User: How does an antibody grip a surface where exposed hydrophobic side chains sit among charged groups and loop backbone that need polar partners? The target is a DUF5615 domain-containing protein from Actinomycetota, and the binder is an Fv.

Target sequence: MRLILDEMHAAVIAETLRDDGHDVVAVTEMPDLRGISDENLLEYGAVAERAVVTENIGDFVAIARRWVAAETPHAGLILTNPTRFNRASLAYPGVVIVALRDLLETSPITGDSWFWWL

Starting Fv: VH: EVQLQESGPSLVKPSQTLSLTCSVTGDSITDNDYNWIRKFPGNKLEYMGYIDYDGNADYSPSLKSRISITRDTSKNQHYLQLNSVTSEDTATYYCASAEVGDDYGKMYWGQGTTLTVSS VL: DIVMTQSHKFMSTSVGHRVSITCKASQDVYIFVAWYQQKPGQSPKLLIYWADKRETGVPDRFTGSGSGTDFTLTISNVQSEDLADYFCQQNFMFPLTFGGGTKLEIK

Predicted starting complex, target first:
Amino acid sequence: MRLILDEMHAAVIAETLRDDGHDVVAVTEMPDLRGISDENLLEYGAVAERAVVTENIGDFVAIARRWVAAETPHAGLILTNPTRFNRASLAYPGVVIVALRDLLETSPITGDSWFWWL
Amino acid sequence: EVQLQESGPSLVKPSQTLSLTCSVTGDSITDNDYNWIRKFPGNKLEYMGYIDYDGNADYSPSLKSRISITRDTSKNQHYLQLNSVTSEDTATYYCASAEVGDDYGKMYWGQGTTLTVSS
Amino acid sequence: DIVMTQSHKFMSTSVGHRVSITCKASQDVYIFVAWYQQKPGQSPKLLIYWADKRETGVPDRFTGSGSGTDFTLTISNVQSEDLADYFCQQNFMFPLTFGGGTKLEIK
């Protein structure tokens, strides 16, 4: 499973998961994606075969539902609740790292256009 | 340059409520997150909790039943309240600012204020 | 809670020497460890974050290393002004926790 973190998530999460041997990148590490819209990020993920990790649940779910109705697949959507994964906590990167690592190591997810609540 | 100054009583009686103020100058408290930490007489440090730039707080589990962190944005101040204090709450109390984003793990501490709980 | 252990409460050295202060986490904290210096009568000052990143203005004789559970703060060419208490702190898991400190004394 290959992931891309949206711009709301810290780059250190992606760096740490890569050091653990997982294929994870972050929008904040990629100058070409600076200011990317939610729909263009989902499109990038579809082409690059990377599930998008986001806390912007409403916007991404609405886009993904339109895509399914139009028979346009995406590479997966992982939803992070801002209350559980509060970016104001100094320990926020660790909470996300543990949850994503568990998903990457144990997930039976196959196919496209899936949603996952982290 | 951001400056943090803790203030409050130096002596509180057991069972009373401790109330401390963190006064911030050089930046708006709506631009950063703020933490409270205490240092006991034996040199042990304890993380107490934080308040984020939107005013939401969370607390260490050991203190959650008796702690409150609040703010007044018009005064640029944060407040620590600790209920039902005992002599075990005698410590130096610090507020600390924290940067959000790529620099997680950095805290910038105030000068600290010493509180004694004694009958 | 993650226990951070500094096995030496006190260390003594001389100006110009090298000293290493160790910190062990009770579980994997990846790189999420900071080191603080607290000089007598002063507030804690950040030296190192994310295990090995030096904070702006910190002399390059201070270096951090380690990952996982074992972390080291190394002070090369120790100066008289390095007399302080040094403590590690993890920020991998809430609540944040601190080591017990190592007091460095200069002969």
């Amino acid at each position: 499973m290959r992931l891309i973190l949206d711009e709301m998530h810290a780059a250190v999460i992606a760096e740490t998961l890569r050091d653990d041997g997982h294929d994870v990148v972050a929008v904040t590490e990629m100058p070409d994606l600076r200011g990317i819209s939610d729909e263009n990020l989902l499109e990038y993920g579809a082409v690059a075969e990377r599930a998008v990790v986001t806390e912007n649940i409403g916007d991404f779910v609405a886009i993904a539902r339109r895509w399914v109705a139009a028979e346009t697949p995406h590479a997966g959507l992982i939803l992070t609740n801002p209350t559980r994964f509060n970016r104001a906590s100094l320990a926020y990167p660790g909470v996300v790292i543990v949850a994503l690592r568990d998903l990457l190591e144990t997930s039976p997810i196959t196919g496209d256009s899936w949603f996952w609540w982290l | 340059e951001v400056q943090l100054q803790e203030s409050g009583p130096s002596l509180v009686k057991p069972s009373q409520t401790l109330s401390l103020t963190c006064s911030v100058t050089g930046d708006s408290i709506t631009d950063n997150d703020y933490n409270w930490i205490r240092k006991f007489p034996g040199n042990k440090l304890e993380y107490m909790g934080y308040i984020d730039y939107d005013g939401n707080a969370d607390y260490s589990p050991s203190l959650k039943s008796r702690i409150s962190i609040t703010r007044d944005t018009s005064k640029n101040q944060h407040y620590l309240q600790l209920n039902s204090v005992t002599s075990e709450d005698t410590a130096t109390y610090y507020c600390a600012s924290a940067e959000v984003g790529d620099d997680y793990g950095k805290m910038y501490w105030g000068q600290g204020t010493t509180l004694t709980v004694s009958s | 809670d993650i226990v951070m252990t500094q096995s030496h409460k006190f260390m003594s050295t001389s100006v110009g020497h090298r000293v290493s202060i160790t910190c062990k986490a009770s579980q994997d904290v990846y790189i999420f460890v900071a080191w603080y210096q607290q000089k007598p009568g002063q507030s804690p000052k950040l030296l190192i974050y994310w295990a090995d990143k030096r904070e702006t203005g910190v002399p390059d004789r201070f270096t951090g290393s380690g990952s996982g559970t074992d972390f080291t703060l190394t002070i090369s060419n120790v100066q008289s002004e390095d007399l302080a208490d040094y403590f590690c702190q993890q920020n991998f898991m809430f609540p944040l926790t601190f080591g017990g400190g190592t007091k460095l004394e200069i002969k």

Expert: It has to cover the nonpolar surface without stranding the polar groups. The site combines helical residues, including V12, T16, D20, P93, I97 and R101, with a loop running from N86 to L90. All structures and binding changes here come from a prediction model's assessment of each variant, not from measurement.

Target residues have no prefix, while H: and L: mark the heavy and light chains, each numbered sequentially. Every mutant is built on the current lead and compared with it.

User: What does L:N91T in CDR-L3 do?

Expert: It is predicted to bind worse. L:N91 hydrogen-bonds to the backbone of L90, and the shorter, branched threonine may be unable to reproduce that geometry. The mutant has no reliable pose to confirm this.

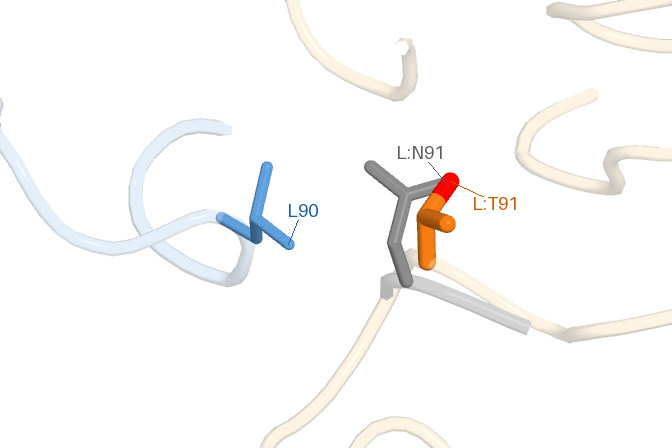
L:N91T beside L90, with the old side chain in gray, the new one in orange and the target in blue. Only one of the repeated predictions is pictured each time, with dashes for its possible hydrogen bonds; the discussion ignores those that don't recur across predictions.

User: And H:Y50F in CDR-H2?

Expert: That mutant comes out far behind in the prediction. The tyrosine rests against S89, and the model cannot place the phenylalanine version with confidence. Only a hydroxyl is removed, and it has no identified hydrogen bond to the target, so the contacts leave the drop unexplained.

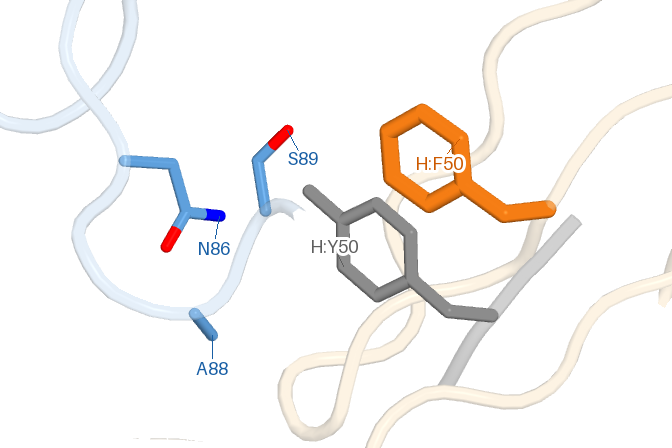
H:Y50F with N86, A88 and S89.

User: What about H:Y104F/L:Y30R?

Expert: The pair is predicted to impair binding severely. H:Y104, in CDR-H3, lies against A10, Y92 and P93 and hydrogen-bonds to the R87 backbone. L:Y30, in CDR-L1, covers T16, D20 and I97 and hydrogen-bonds to D20 and R101. No dependable pose emerges, and either substitution could be responsible.

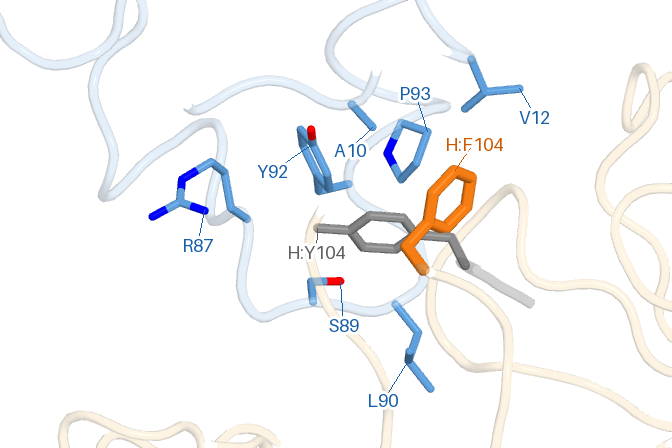
H:Y104F with A10, V12, R87, S89, L90, Y92 and P93.

User: How does L:Y30F fare alone?

Expert: It is predicted to bind much worse, and its placement is uncertain. Phenylalanine keeps the ring but lacks the hydroxyl, which can both donate to an aspartate and accept from an arginine. That suggests the bonds to D20 and R101 matter beyond the ring's packing.

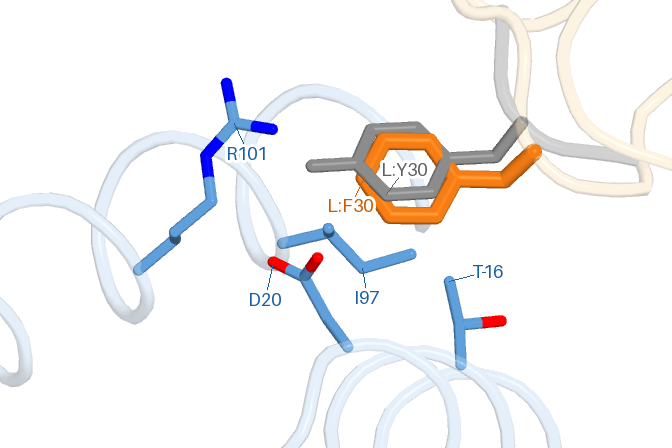
L:Y30F with T16, D20, I97 and R101.

User: What happens with H:Y104D/L:L96Q?

Expert: This mutant falls far behind in the prediction, with no settled pose. The H:Y104 ring gives way to a small charged group, and L:L96, which touches L90 from CDR-L3, becomes polar. Both plausibly cost hydrophobic contact, though their effects cannot be separated.

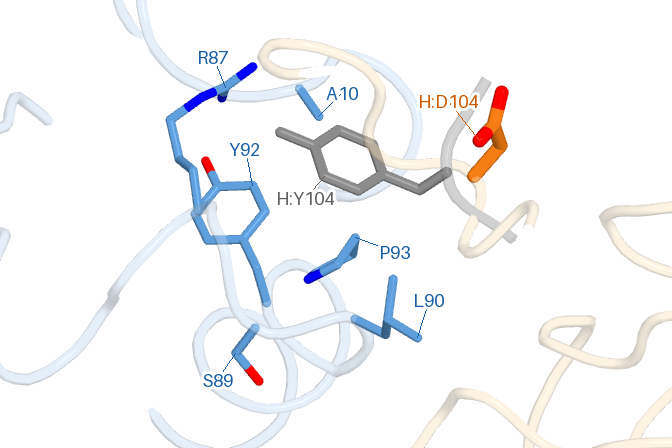
H:Y104D with A10, R87, S89, L90, Y92 and P93.

User: And H:G101D in CDR-H3?

Expert: It is predicted to improve binding. The glycine has no consistent contact with the target, whereas aspartate forms a salt bridge with R87. H:Y104 loses its hydrogen bond to the R87 backbone, but the charge pairing appears to outweigh that. This becomes the current lead.

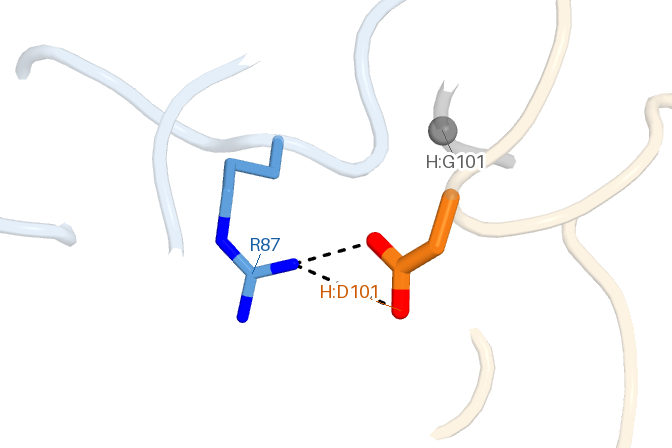
H:G101D with R87.

User: What does H:D52S/H:E99I do?

Expert: It comes out ahead in the prediction. In CDR-H2, H:D52 sits against A88, which the serine only grazes. Position H:99 in CDR-H3 makes no lasting target contact before or after. Removing acidic groups near a partly nonpolar interface might lower the cost of shedding water, but no new contact explains the gain. Both substitutions carry forward.

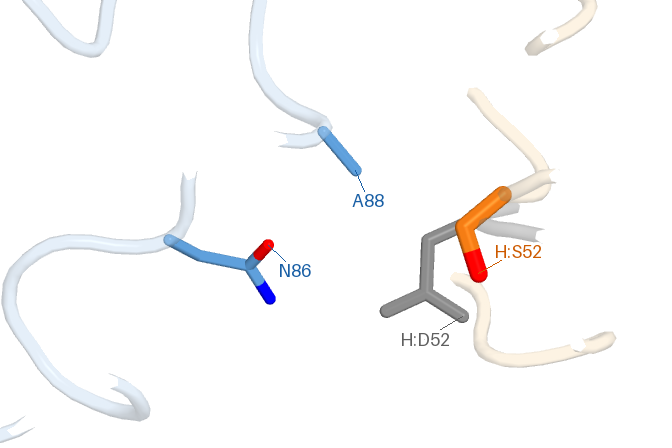
H:D52S with N86 and A88.

User: How about H:Y50F/L:I31F/L:F32L?

Expert: Binding is predicted to be far worse, and no pose is trustworthy. In the current lead, H:Y50 meets A88 and S89, while in CDR-L1, L:I31 brushes V12 and L:F32 covers V12, P93 and I97. Moving the aromatic ring one position along may leave that hydrophobic patch poorly covered, but the H:50 change could also account for the loss.

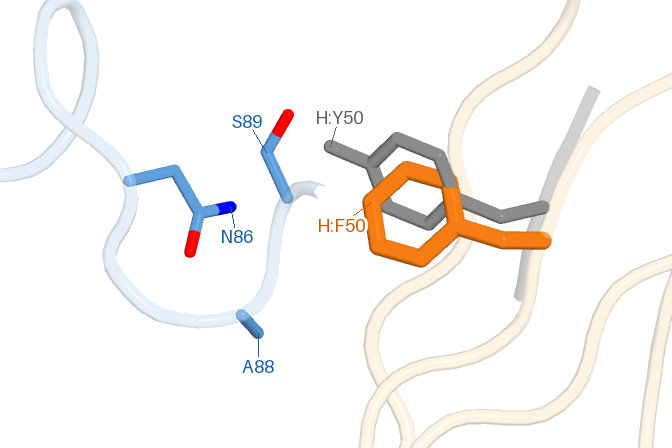
H:Y50F with N86, A88 and S89.

User: And H:Y50L/L:F92W?

Expert: These are predicted to impair binding greatly. Leucine removes the flat ring beside A88 and S89, and tryptophan enlarges the CDR-L3 ring lying on G94 and V98. Glycine lets a ring approach the helix closely, so a larger one may fit badly, though without a firm pose this is conjecture.

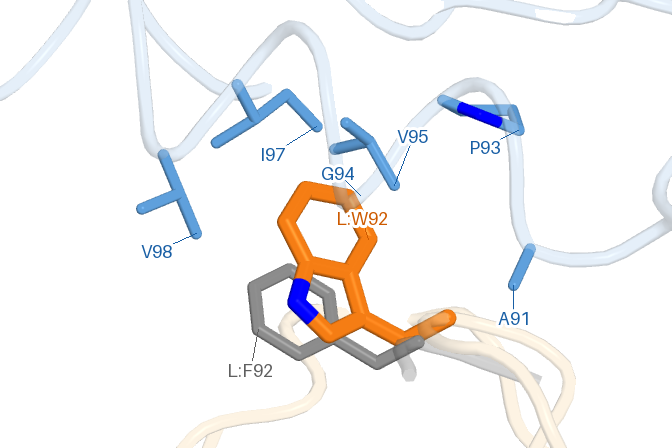
L:F92W, laid onto the earlier design's pose, with A91, P93, G94, V95, I97 and V98.

User: What about H:A98V/L:F32Y?

Expert: The prediction puts it far behind and offers no convincing placement. H:A98 in CDR-H3 touches L90, where valine may crowd the fit. Tyrosine at L:32 would bring a hydroxyl toward nonpolar V12, P93 and I97. Either could be costly.

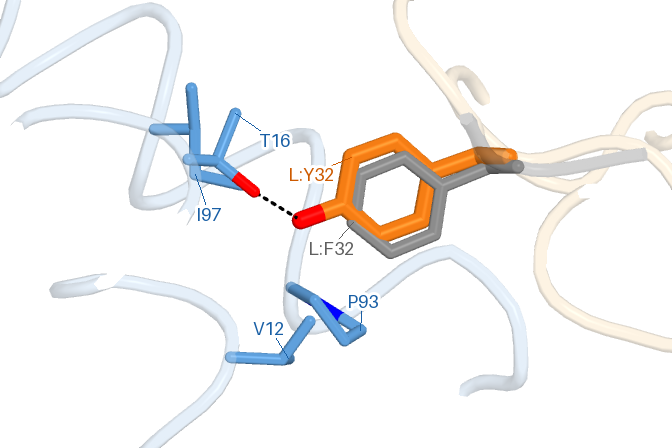
L:F32Y with V12, T16, P93 and I97.

User: What does L:N91V do?

Expert: It is predicted to bind much worse. The asparagine both packs against L90 and bonds to its backbone, whereas valine has no polar side chain and hardly reaches it. H:D33 loses A88, and H:Y50 loses A88 and S89, although H:Y53 gains A88 and H:Y104 regains its R87 bond. The amide seems to help set how the whole target loop is held.

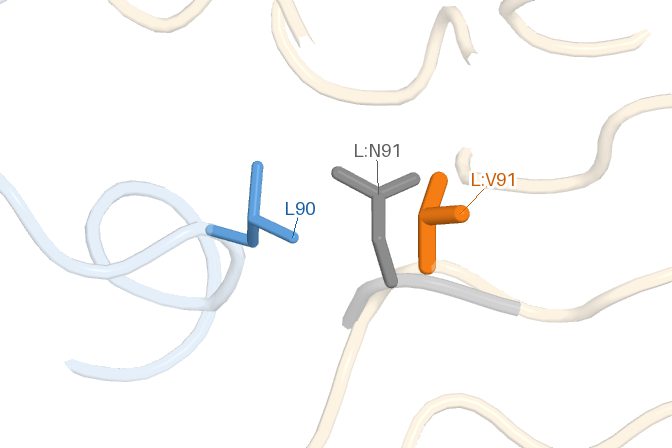
L:N91V beside L90.

User: And H:D33N/H:Y50E/L:L96R?

Expert: That combination comes out far behind in the prediction, without a credible pose. H:D33 in CDR-H1 touches A88, H:Y50 touches A88 and S89, and L:L96 touches L90. The amide swap is chemically mild, but the others put charges against an uncharged stretch of loop, where burying them is probably expensive.

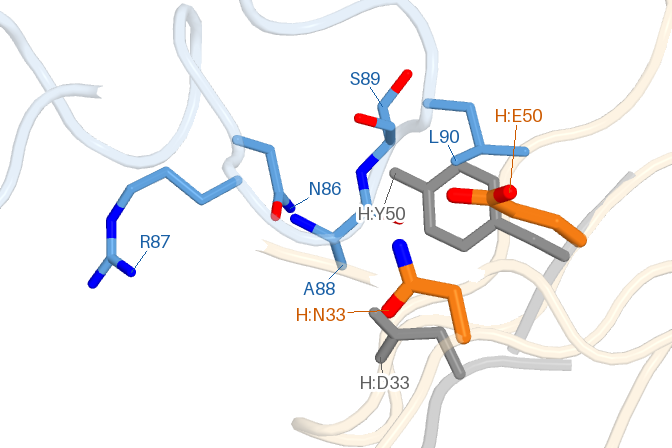
H:Y50E and H:D33N, laid onto the earlier design's pose, with N86, R87, A88, S89 and L90.

User: How does H:D33S/L:V29I/L:M93G fare?

Expert: It is predicted to bind better and becomes the current lead. H:S33 keeps the aspartate's contact with A88 and adds a hydrogen bond to its backbone, a role that suits a small neutral hydroxyl. L:29 stays off the target, and L:93 only skims A91 either way.

H:Y53 and H:V100 also settle against A88, and H:Y104 recovers its R87 backbone bond, while the H:D101 salt bridge disappears. A closer fit around A88 is a plausible reason for the gain, but no single substitution can take the credit.

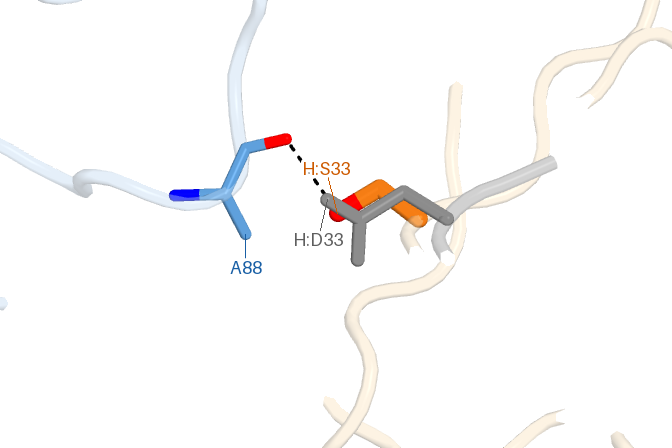
H:D33S with A88.

User: What about H:D54N/L:N91V?

Expert: This pair is predicted to impair binding. Position H:54 in CDR-H2 has no regular target contact in either form. Valine at L:91 again gives up the L90 backbone bond and only grazes L90 and A91, making it the likelier cause.

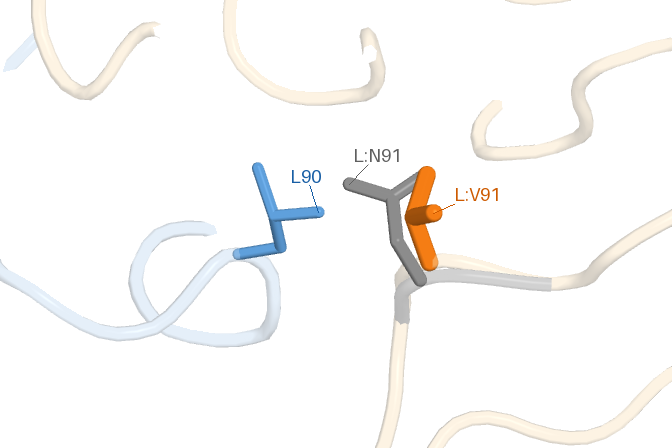
L:N91V beside L90.

User: And H:Y104I/L:Y30K?

Expert: The mutant is predicted to bind far worse, and its pose is unresolved. H:Y104 now spans A10, R87, L90, Y92 and P93, a broad surface for isoleucine to cover. Lysine at L:30 could pair with D20, but would lack the ring against T16 and I97 and might repel R101.

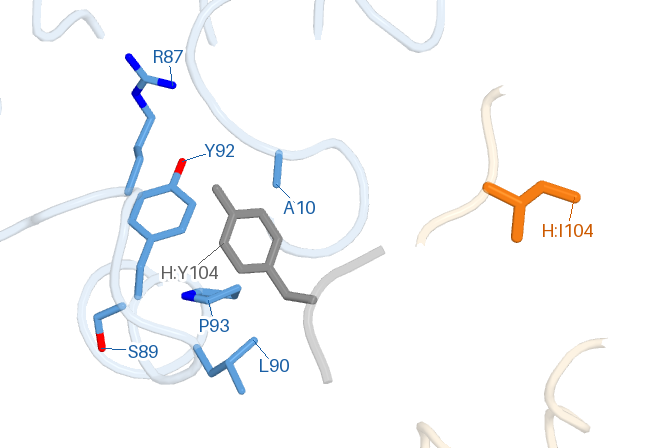
H:Y104I, laid onto the earlier design's pose, with A10, R87, S89, L90, Y92 and P93.

User: What does H:Y50F/H:V100L do?

Expert: It comes out about level in the prediction, so the current lead stays. Phenylalanine keeps A88 and S89 and also reaches N86, while leucine in CDR-H3 touches A88 as valine does. The H:Y50 hydroxyl therefore looks dispensable here, despite the large loss in the starting design. The intervening substitutions or H:V100L may compensate.

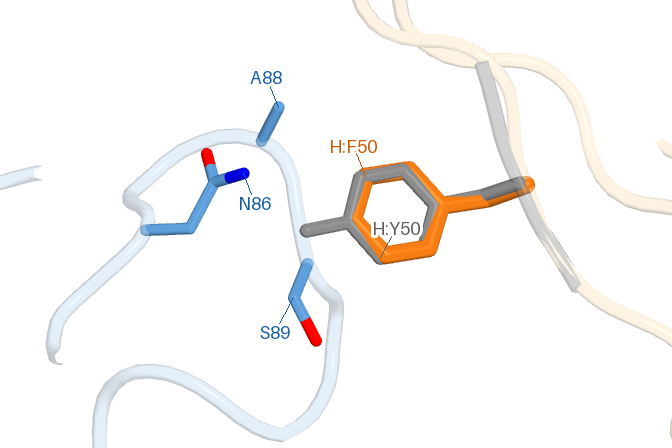
H:Y50F with N86, A88 and S89.

User: And H:V100M/H:Y104L/L:N91Y?

Expert: Together they are predicted to bind worse. Methionine retains A88, but leucine at H:104 keeps only P93 and loses the R87 bond. Tyrosine at L:91 touches L90 without bonding to its backbone, and L:Y30 slips off I97. The lost bonds and reduced coverage probably both contribute.

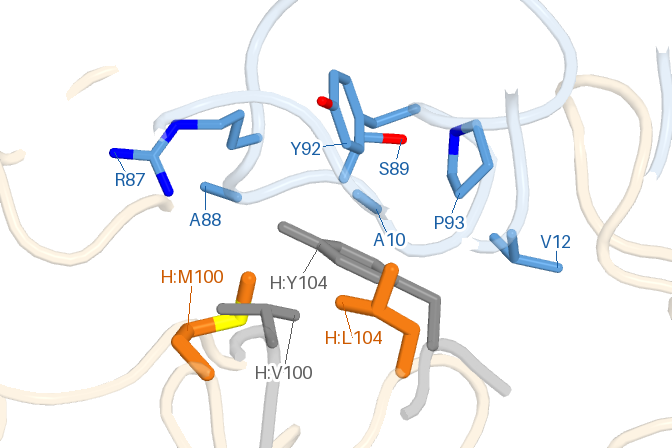
H:Y104L and H:V100M with A10, V12, R87, A88, S89, Y92 and P93.

User: Which design is best overall?

Expert: The one carrying H:D33S/H:D52S/H:E99I/H:G101D/L:V29I/L:M93G. It is predicted to bind far better than the start, with a confidently modelled interface.

Final Fv: VH: EVQLQESGPSLVKPSQTLSLTCSVTGDSITDNSYNWIRKFPGNKLEYMGYISYDGNADYSPSLKSRISITRDTSKNQHYLQLNSVTSEDTATYYCASAIVDDDYGKMYWGQGTTLTVSS VL: DIVMTQSHKFMSTSVGHRVSITCKASQDIYIFVAWYQQKPGQSPKLLIYWADKRETGVPDRFTGSGSGTDFTLTISNVQSEDLADYFCQQNFGFPLTFGGGTKLEIK

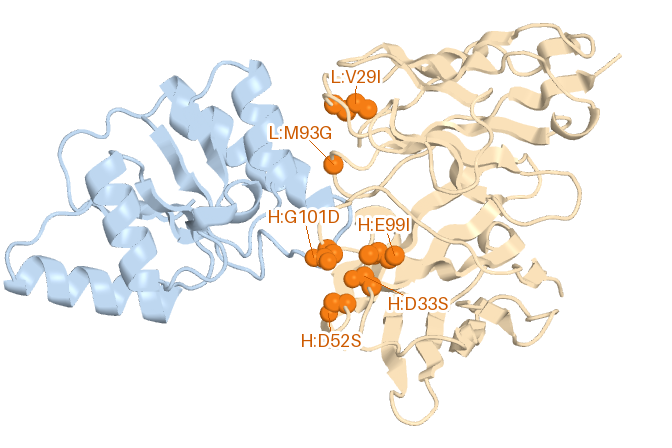
The final complex, with the target in pale blue, the binder in pale orange and side chains that differ from the start as orange spheres.

User: What does this target want from a binder?

Expert: On the helices, the predictions favor aromatic cover: L:F32 over V12, P93 and I97, L:W50 on V12, and L:F92 over G94, I97 and V98. L:30 wants tyrosine, whose hydroxyl can serve D20 and R101.

Along the loop, they favor backbone hydrogen bonds from L:N91 to L90, H:S33 to A88 and H:Y104 to R87, with that tyrosine also reaching across to A10, Y92 and P93. Nonpolar H:A98, H:M107 and L:L96 surround L90, while H:V100 and the rings at H:50 and H:53 meet A88. Aspartate at H:101 helps when introduced, although its salt bridge does not persist.

The clearest things to avoid are losing the L:Y30 hydroxyl or the L:N91 amide. Replacing H:Y104, resizing L:F32 or L:F92, and adding charge or bulk beside L90 also look unfavorable, though that evidence comes only from combined substitutions.